# Shaping a minibinder against immunity protein Imm1

A tryptophan closes the target chain, offering a binder both a broad aromatic ring to lean on and backbone atoms for hydrogen bonds. The target is immunity protein Imm1 from Eubacteriales, possibly a single domain of it. Beside the tryptophan lies a sheet with hydrophobic side chains on its face and acidic residues in and around it. The binder is a helical minibinder of 72 residues. All structures and binding outcomes here are computed by a model, not measured.

Target sequence: MIKTIFHTPCGDIIENIDLETMRRYLIDEFNSYWSQGSGDGFIDYFVDNHKISTMMLGPNEEYGIYLHVIDYKSDEEWLSIYNKNLLEEVVETADEIYASVGLFLPLELAWQGVECFLIHGDLSKKINWSQPDIIPDGGNW

Starting design: SILDRLDDDEIRELARDFAREDGYDESRVLAILEAVRSDDFGSARELRERYGENASFLYRQFRVFYRRYRRR

The binder's fourth helix lies across the sheet, setting F57 against target M56 and I70, R60 against target D40, and V64 against target F42. Its third helix covers the tryptophan, target W141. Each step edits the running best, which is initially the starting design. Residues belong to the binder unless marked as the target's.

## The sheet face and the terminal tryptophan

Step 1, E21D+D22I+R48Q+R60K, is expected to hurt. R60 forms a salt bridge with target D40 and rests against target M56, I97 and W141. Lysine keeps the hydrogen bonds to target Y66, H68 and the W141 backbone, but loses the bridge and the packing against target I97 and W141. Arginine's flat, branched tip probably serves more neighbors at once. D22I also removes a salt bridge to target K51, so the blame may be shared.

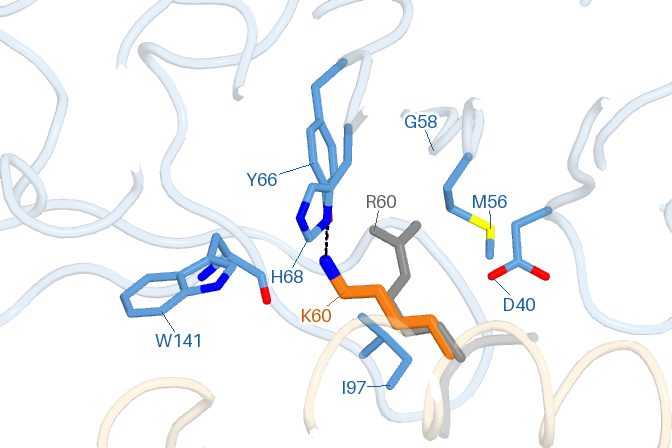
R60K is shown among target D40, M56, Y66, H68 and W141, with the old side chain gray, the new one orange and target residues blue. In every panel, a dashed line is a polar contact in that particular model; the description keeps to bonds found in a majority of the models.

With L47Y+Q61I+V64D+R68Q, step 2 is far less likely to bind, by the model. Before the edits, L47 touches target W141, Q61 and V64 meet target F42, and R68 hydrogen-bonds to the backbone of target G11. The variant has no reliable placement, so its contacts are unknown. V64D is a plausible culprit, since it puts a negative charge into a packed spot beside target D40.

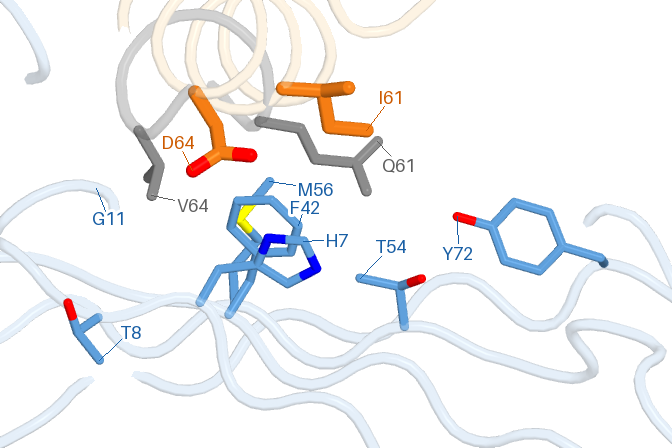
V64D and Q61I appear with target H7, F42, T54 and M56.

Step 3 makes E21K+R45E+R48H+R68M, which is expected to hurt badly. The model again cannot settle where the binder sits. R45E turns the salt-bridge partner of target D137 into a like charge, and methionine at 68 has no side-chain donor for the backbone of target G11. Either could contribute.

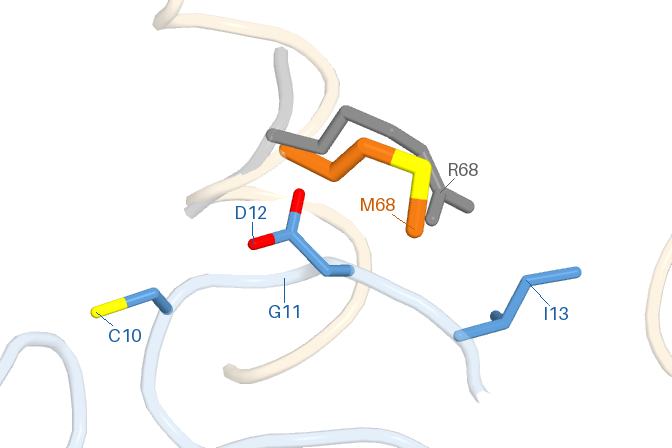
R68M is drawn beside target C10, G11, D12 and I13.

Y24Q+L47Y+E53H+R68K, in step 4, lowers the modelled likelihood of binding. H53 replaces a like-charge approach to target D75 with packing and a hydrogen bond, which looks favorable. However, Y47 loses the leucine's contact with target W141, F41 and Y59 also leave that residue, and K68 only grazes target G11. These losses may outweigh a local gain.

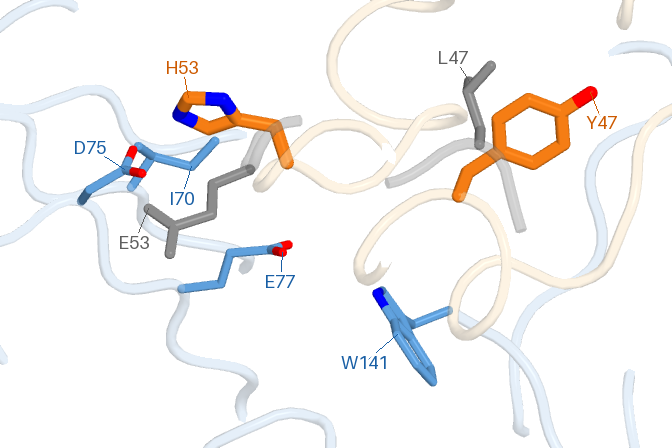
E53H and L47Y are shown with target I70, D75, E77 and W141.

In step 5, E21D+Y59Q is expected to hurt greatly. E21 only brushes the target, whereas Y59 lies against target I97 and W141. Losing the aromatic ring is therefore the likelier cause, although the variant's position is too uncertain to check this.

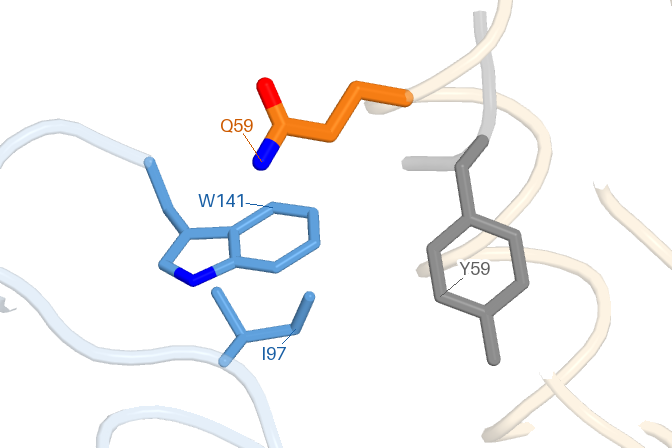
Y59Q is laid onto the earlier design's pose, next to target I97 and W141.

Step 6, E21K+R45M+R60E+V64I, makes binding much less likely, by the model. No dependable pose emerges, but the old contacts suggest why. R60E would face target D40 with a like charge, and R45M removes the positive partner of target D137.

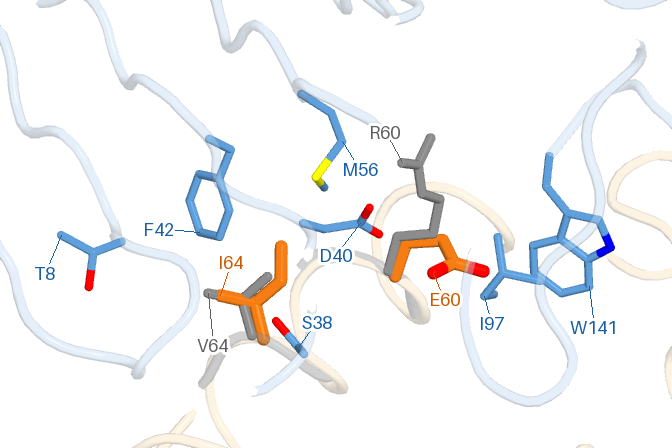
R60E and V64I are overlaid on the earlier pose, with target D40, F42, M56 and W141.

The pair R48L+S56L in step 7 is expected to hurt severely. R48 originally leans on target P132, and the small S56 fits against target W141. A branched leucine might crowd that spot, or losing the arginine's charge might matter, but the model gives no trustworthy complex to judge from. The starting design remains the running best.

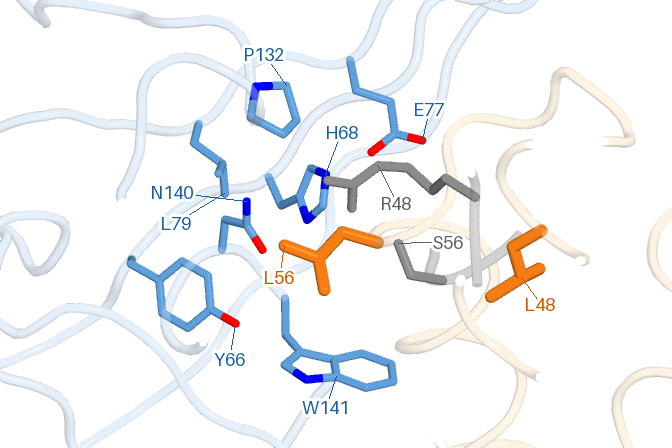
S56L and R48L are placed on the earlier pose, near target Y66, E77, P132 and W141.

## The acidic rim and the flanking loops

Step 8 makes E53K+R71K, which is expected to help. E53 sits close to another acid, target D75, while K53 packs against that residue. K71 preserves the arginine's salt bridge to target D12 and its hydrogen bond to the backbone of target C10. Relief of repulsion at 53 is the natural inference, though neither edit is tested alone. Both are carried forward.

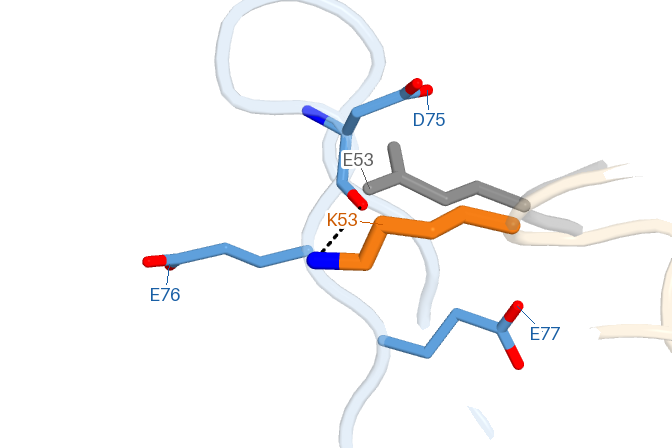
E53K is shown beside target D75, E76 and E77.

With S1M+D39R+S56H+R67F, step 9 is more likely to bind, by the model. M1 trades a backbone hydrogen bond to target E96 for packing on target D95 and E96. R39 makes a salt bridge to target E96, where the aspartate had no lasting contact. H56 hydrogen-bonds to the backbone of target W141 in place of the serine's packing, and F67 covers target G37 and S38, where R67 was touching only the glycine.

A flat ring can lie close to a glycine backbone, and arginine complements an acidic loop, so several edits may contribute. The predicted gain comes even though D22 loses its hold on target K51. All four edits enter the running best.

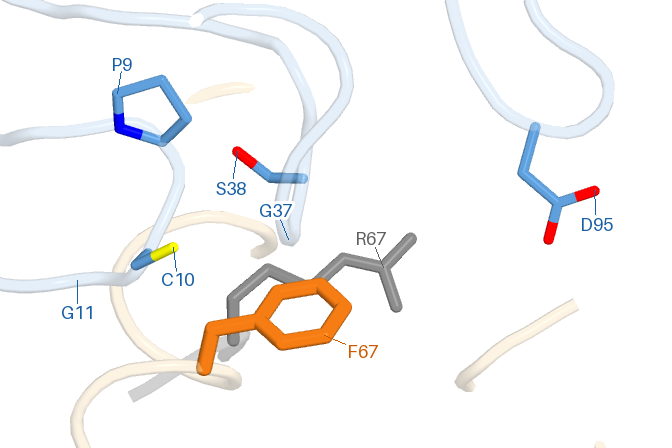
R67F appears with target P9, C10, G37 and S38.

M1P+R45A+R48K+F67W, in step 10, is expected to hurt substantially. A45 still touches target W141 but gives up the salt bridge to target D137 and the hydrogen bond to the backbone of target I135. R48 now bridges target E77 and D133 in the running best, and lysine retains only the former. P1 loses target D95, while W67 adds contact with target C10. The larger ring apparently cannot make up for the lost polar links.

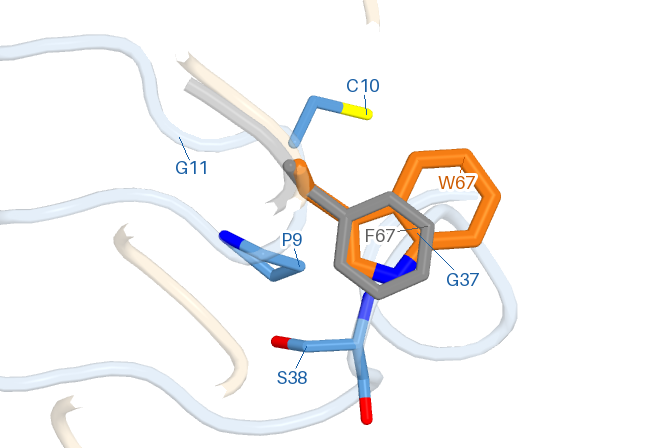
F67W is drawn with target P9, C10, G37 and S38.

## Along the third and fourth helices

Step 11, R45N+R63K+R68S+K71R, leaves the design far less likely to bind, by the model. N45 loses the same polar links as alanine. In the running best, R63 pairs with target D40, hydrogen-bonds to the backbone of target S38, and packs against target S38 and I97. K63 keeps only the salt bridge, which suggests that charge is just part of this arginine's job. S68 gains a hydrogen bond to the backbone of target G11 but no longer reaches target I13, and R71 keeps the lysine's polar contacts.

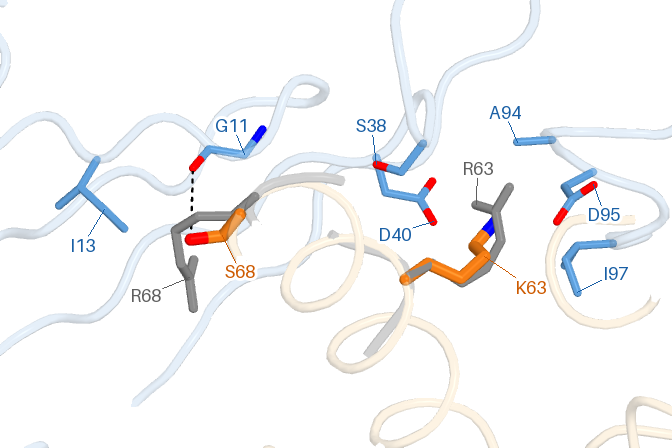
R63K and R68S are shown with target G11, I13, S38, D40 and I97.

In step 12, F57L+R63E+V64A+R68F is expected to hurt a great deal. F57 spreads over target F42, T54, M56, H68 and I70, and the smaller leucine misses the threonine. A64 loses target D40, and F68 loses target I13. Perhaps most costly, E63 replaces a salt bridge to target D40 with repulsion.

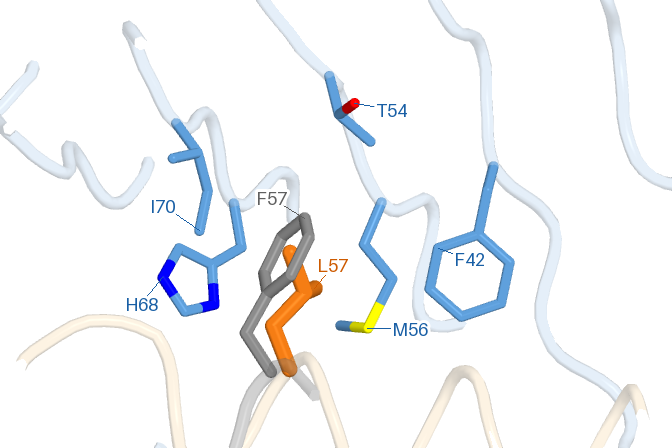
F57L is shown against target F42, T54, M56, H68 and I70.

R45N+F67I makes step 13 less likely to bind, by the model. I67 still covers target G37 and S38 and adds target C10. N45 again lacks the links to target I135 and D137, and nearby R48 loses its bridge to target D133. The contacts point toward position 45, although removing the ring at 67 may also have a cost.

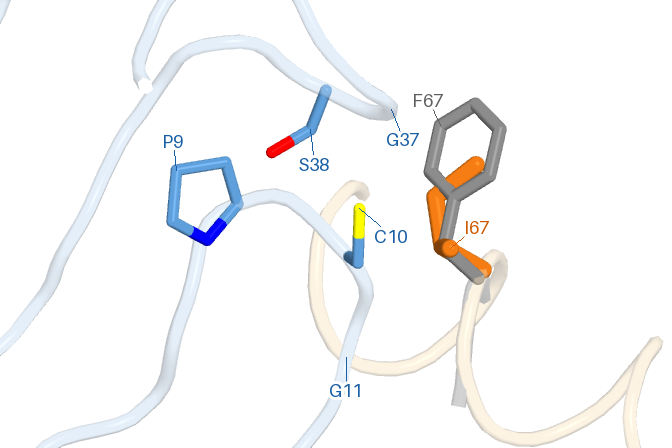
F67I appears beside target C10, G37 and S38.

Step 14 combines R45F+F57S+Q61I+F67H and is expected to hurt sharply. F45 exchanges the arginine's polar links for wider packing on target P132, D133, I135 and W141. I61 adds target M56, and H67 gains a hydrogen bond to the backbone of target S38. S57, however, keeps only target M56 from the phenylalanine's broad footprint. Scattered new contacts seem a poor exchange for the ring at 57 and the charge at 45. The running best is still the design from step 9.

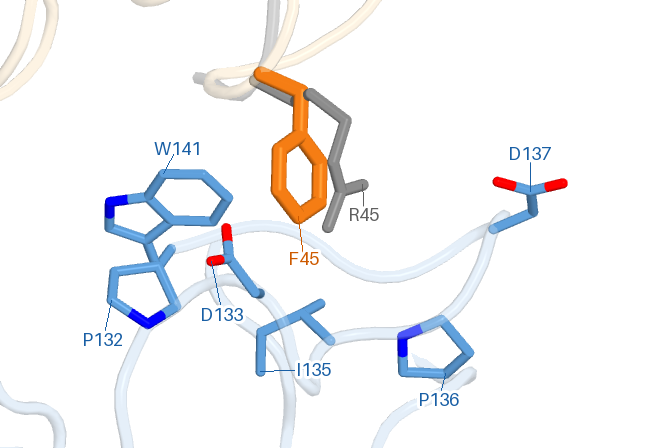
R45F is drawn with target P132, D133, I135, D137 and W141.

## The margins of the interface

D22E+G42R+S43N+Y69W, in step 15, is expected to help. D22 has no stable contact in the running best, while the longer E22 regains the salt bridge to target K51, despite approaching the like charge of target D44. N43 only skims target D137 and N140, and neither R42 nor W69 holds a contact with the target. Elsewhere, H56 gains packing on target I97 and R60 on target Y66, while F57 and R60 leave target F42. The restored bridge may contribute, but the contacts do not clearly explain the result. All four edits are kept.

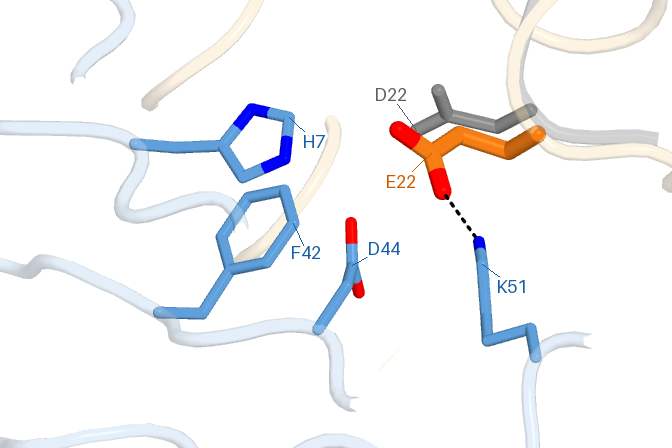
D22E is shown with target H7, F42, D44 and K51.

Step 16, M1S+N43S+H56N+F67Y, makes binding less likely, by the model. S1 loses the methionine's packing on target E96, and S43 falls out of contact. N56 touches target W141 but lacks the histidine's hydrogen bond to that backbone and its contact with target I97. Y67 covers the same residues as phenylalanine, so the losses at 1 and 56 offer the more visible explanation. These edits are dropped.

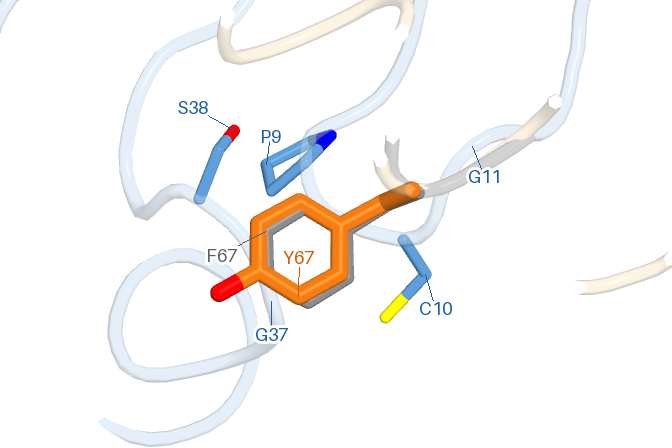
F67Y appears with target P9, C10, G37 and S38.

## The whole interface

The overall best is the design from step 15, carrying S1M+D22E+D39R+G42R+S43N+E53K+S56H+R67F+Y69W+R71K. By the model, it is far more likely to bind than the starting design, and its interface is predicted with confidence.

Final design: MILDRLDDDEIRELARDFAREEGYDESRVLAILEAVRSRDFRNARELRERYGKNAHFLYRQFRVFYFRWRKR

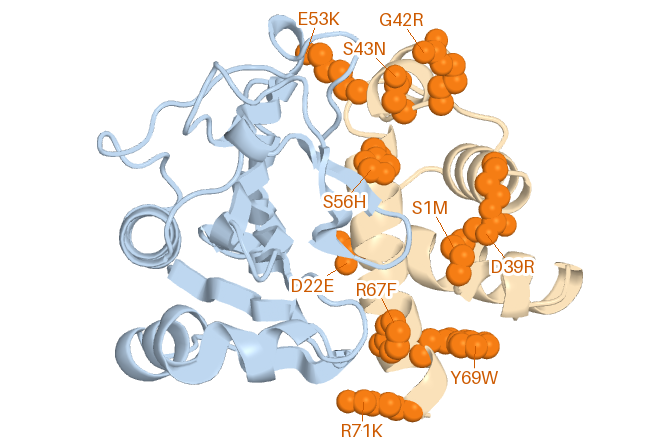
The final complex shows the target in pale blue, the binder in pale orange, and side chains that differ from the start as orange spheres.

Because edits always come in groups, preferences at single positions remain inferences. At the center, the predictions favor aromatic rings at 57 and 59, covering the target's sheet and target I97, with a compact hydrophobic valine at 64. They favor arginine at 60 and 63 around target D40, at 45 and 48 near the target's acidic tail, and at 68 along target G11 and I13.

Around that core, they favor lysine at 53 beside target D75, arginine at 39 and methionine at 1 near target E96, a positive charge at 71 for target D12, and glutamate at 22 for target K51. Histidine at 56 appears to suit the backbone of target W141, and phenylalanine at 67 the loop at target G37 and S38.

The predictions argue against acids at 45, 60, 63 or 64, against removing the central rings, and against assuming that lysine can replace an arginine that combines charge with packing and hydrogen bonding.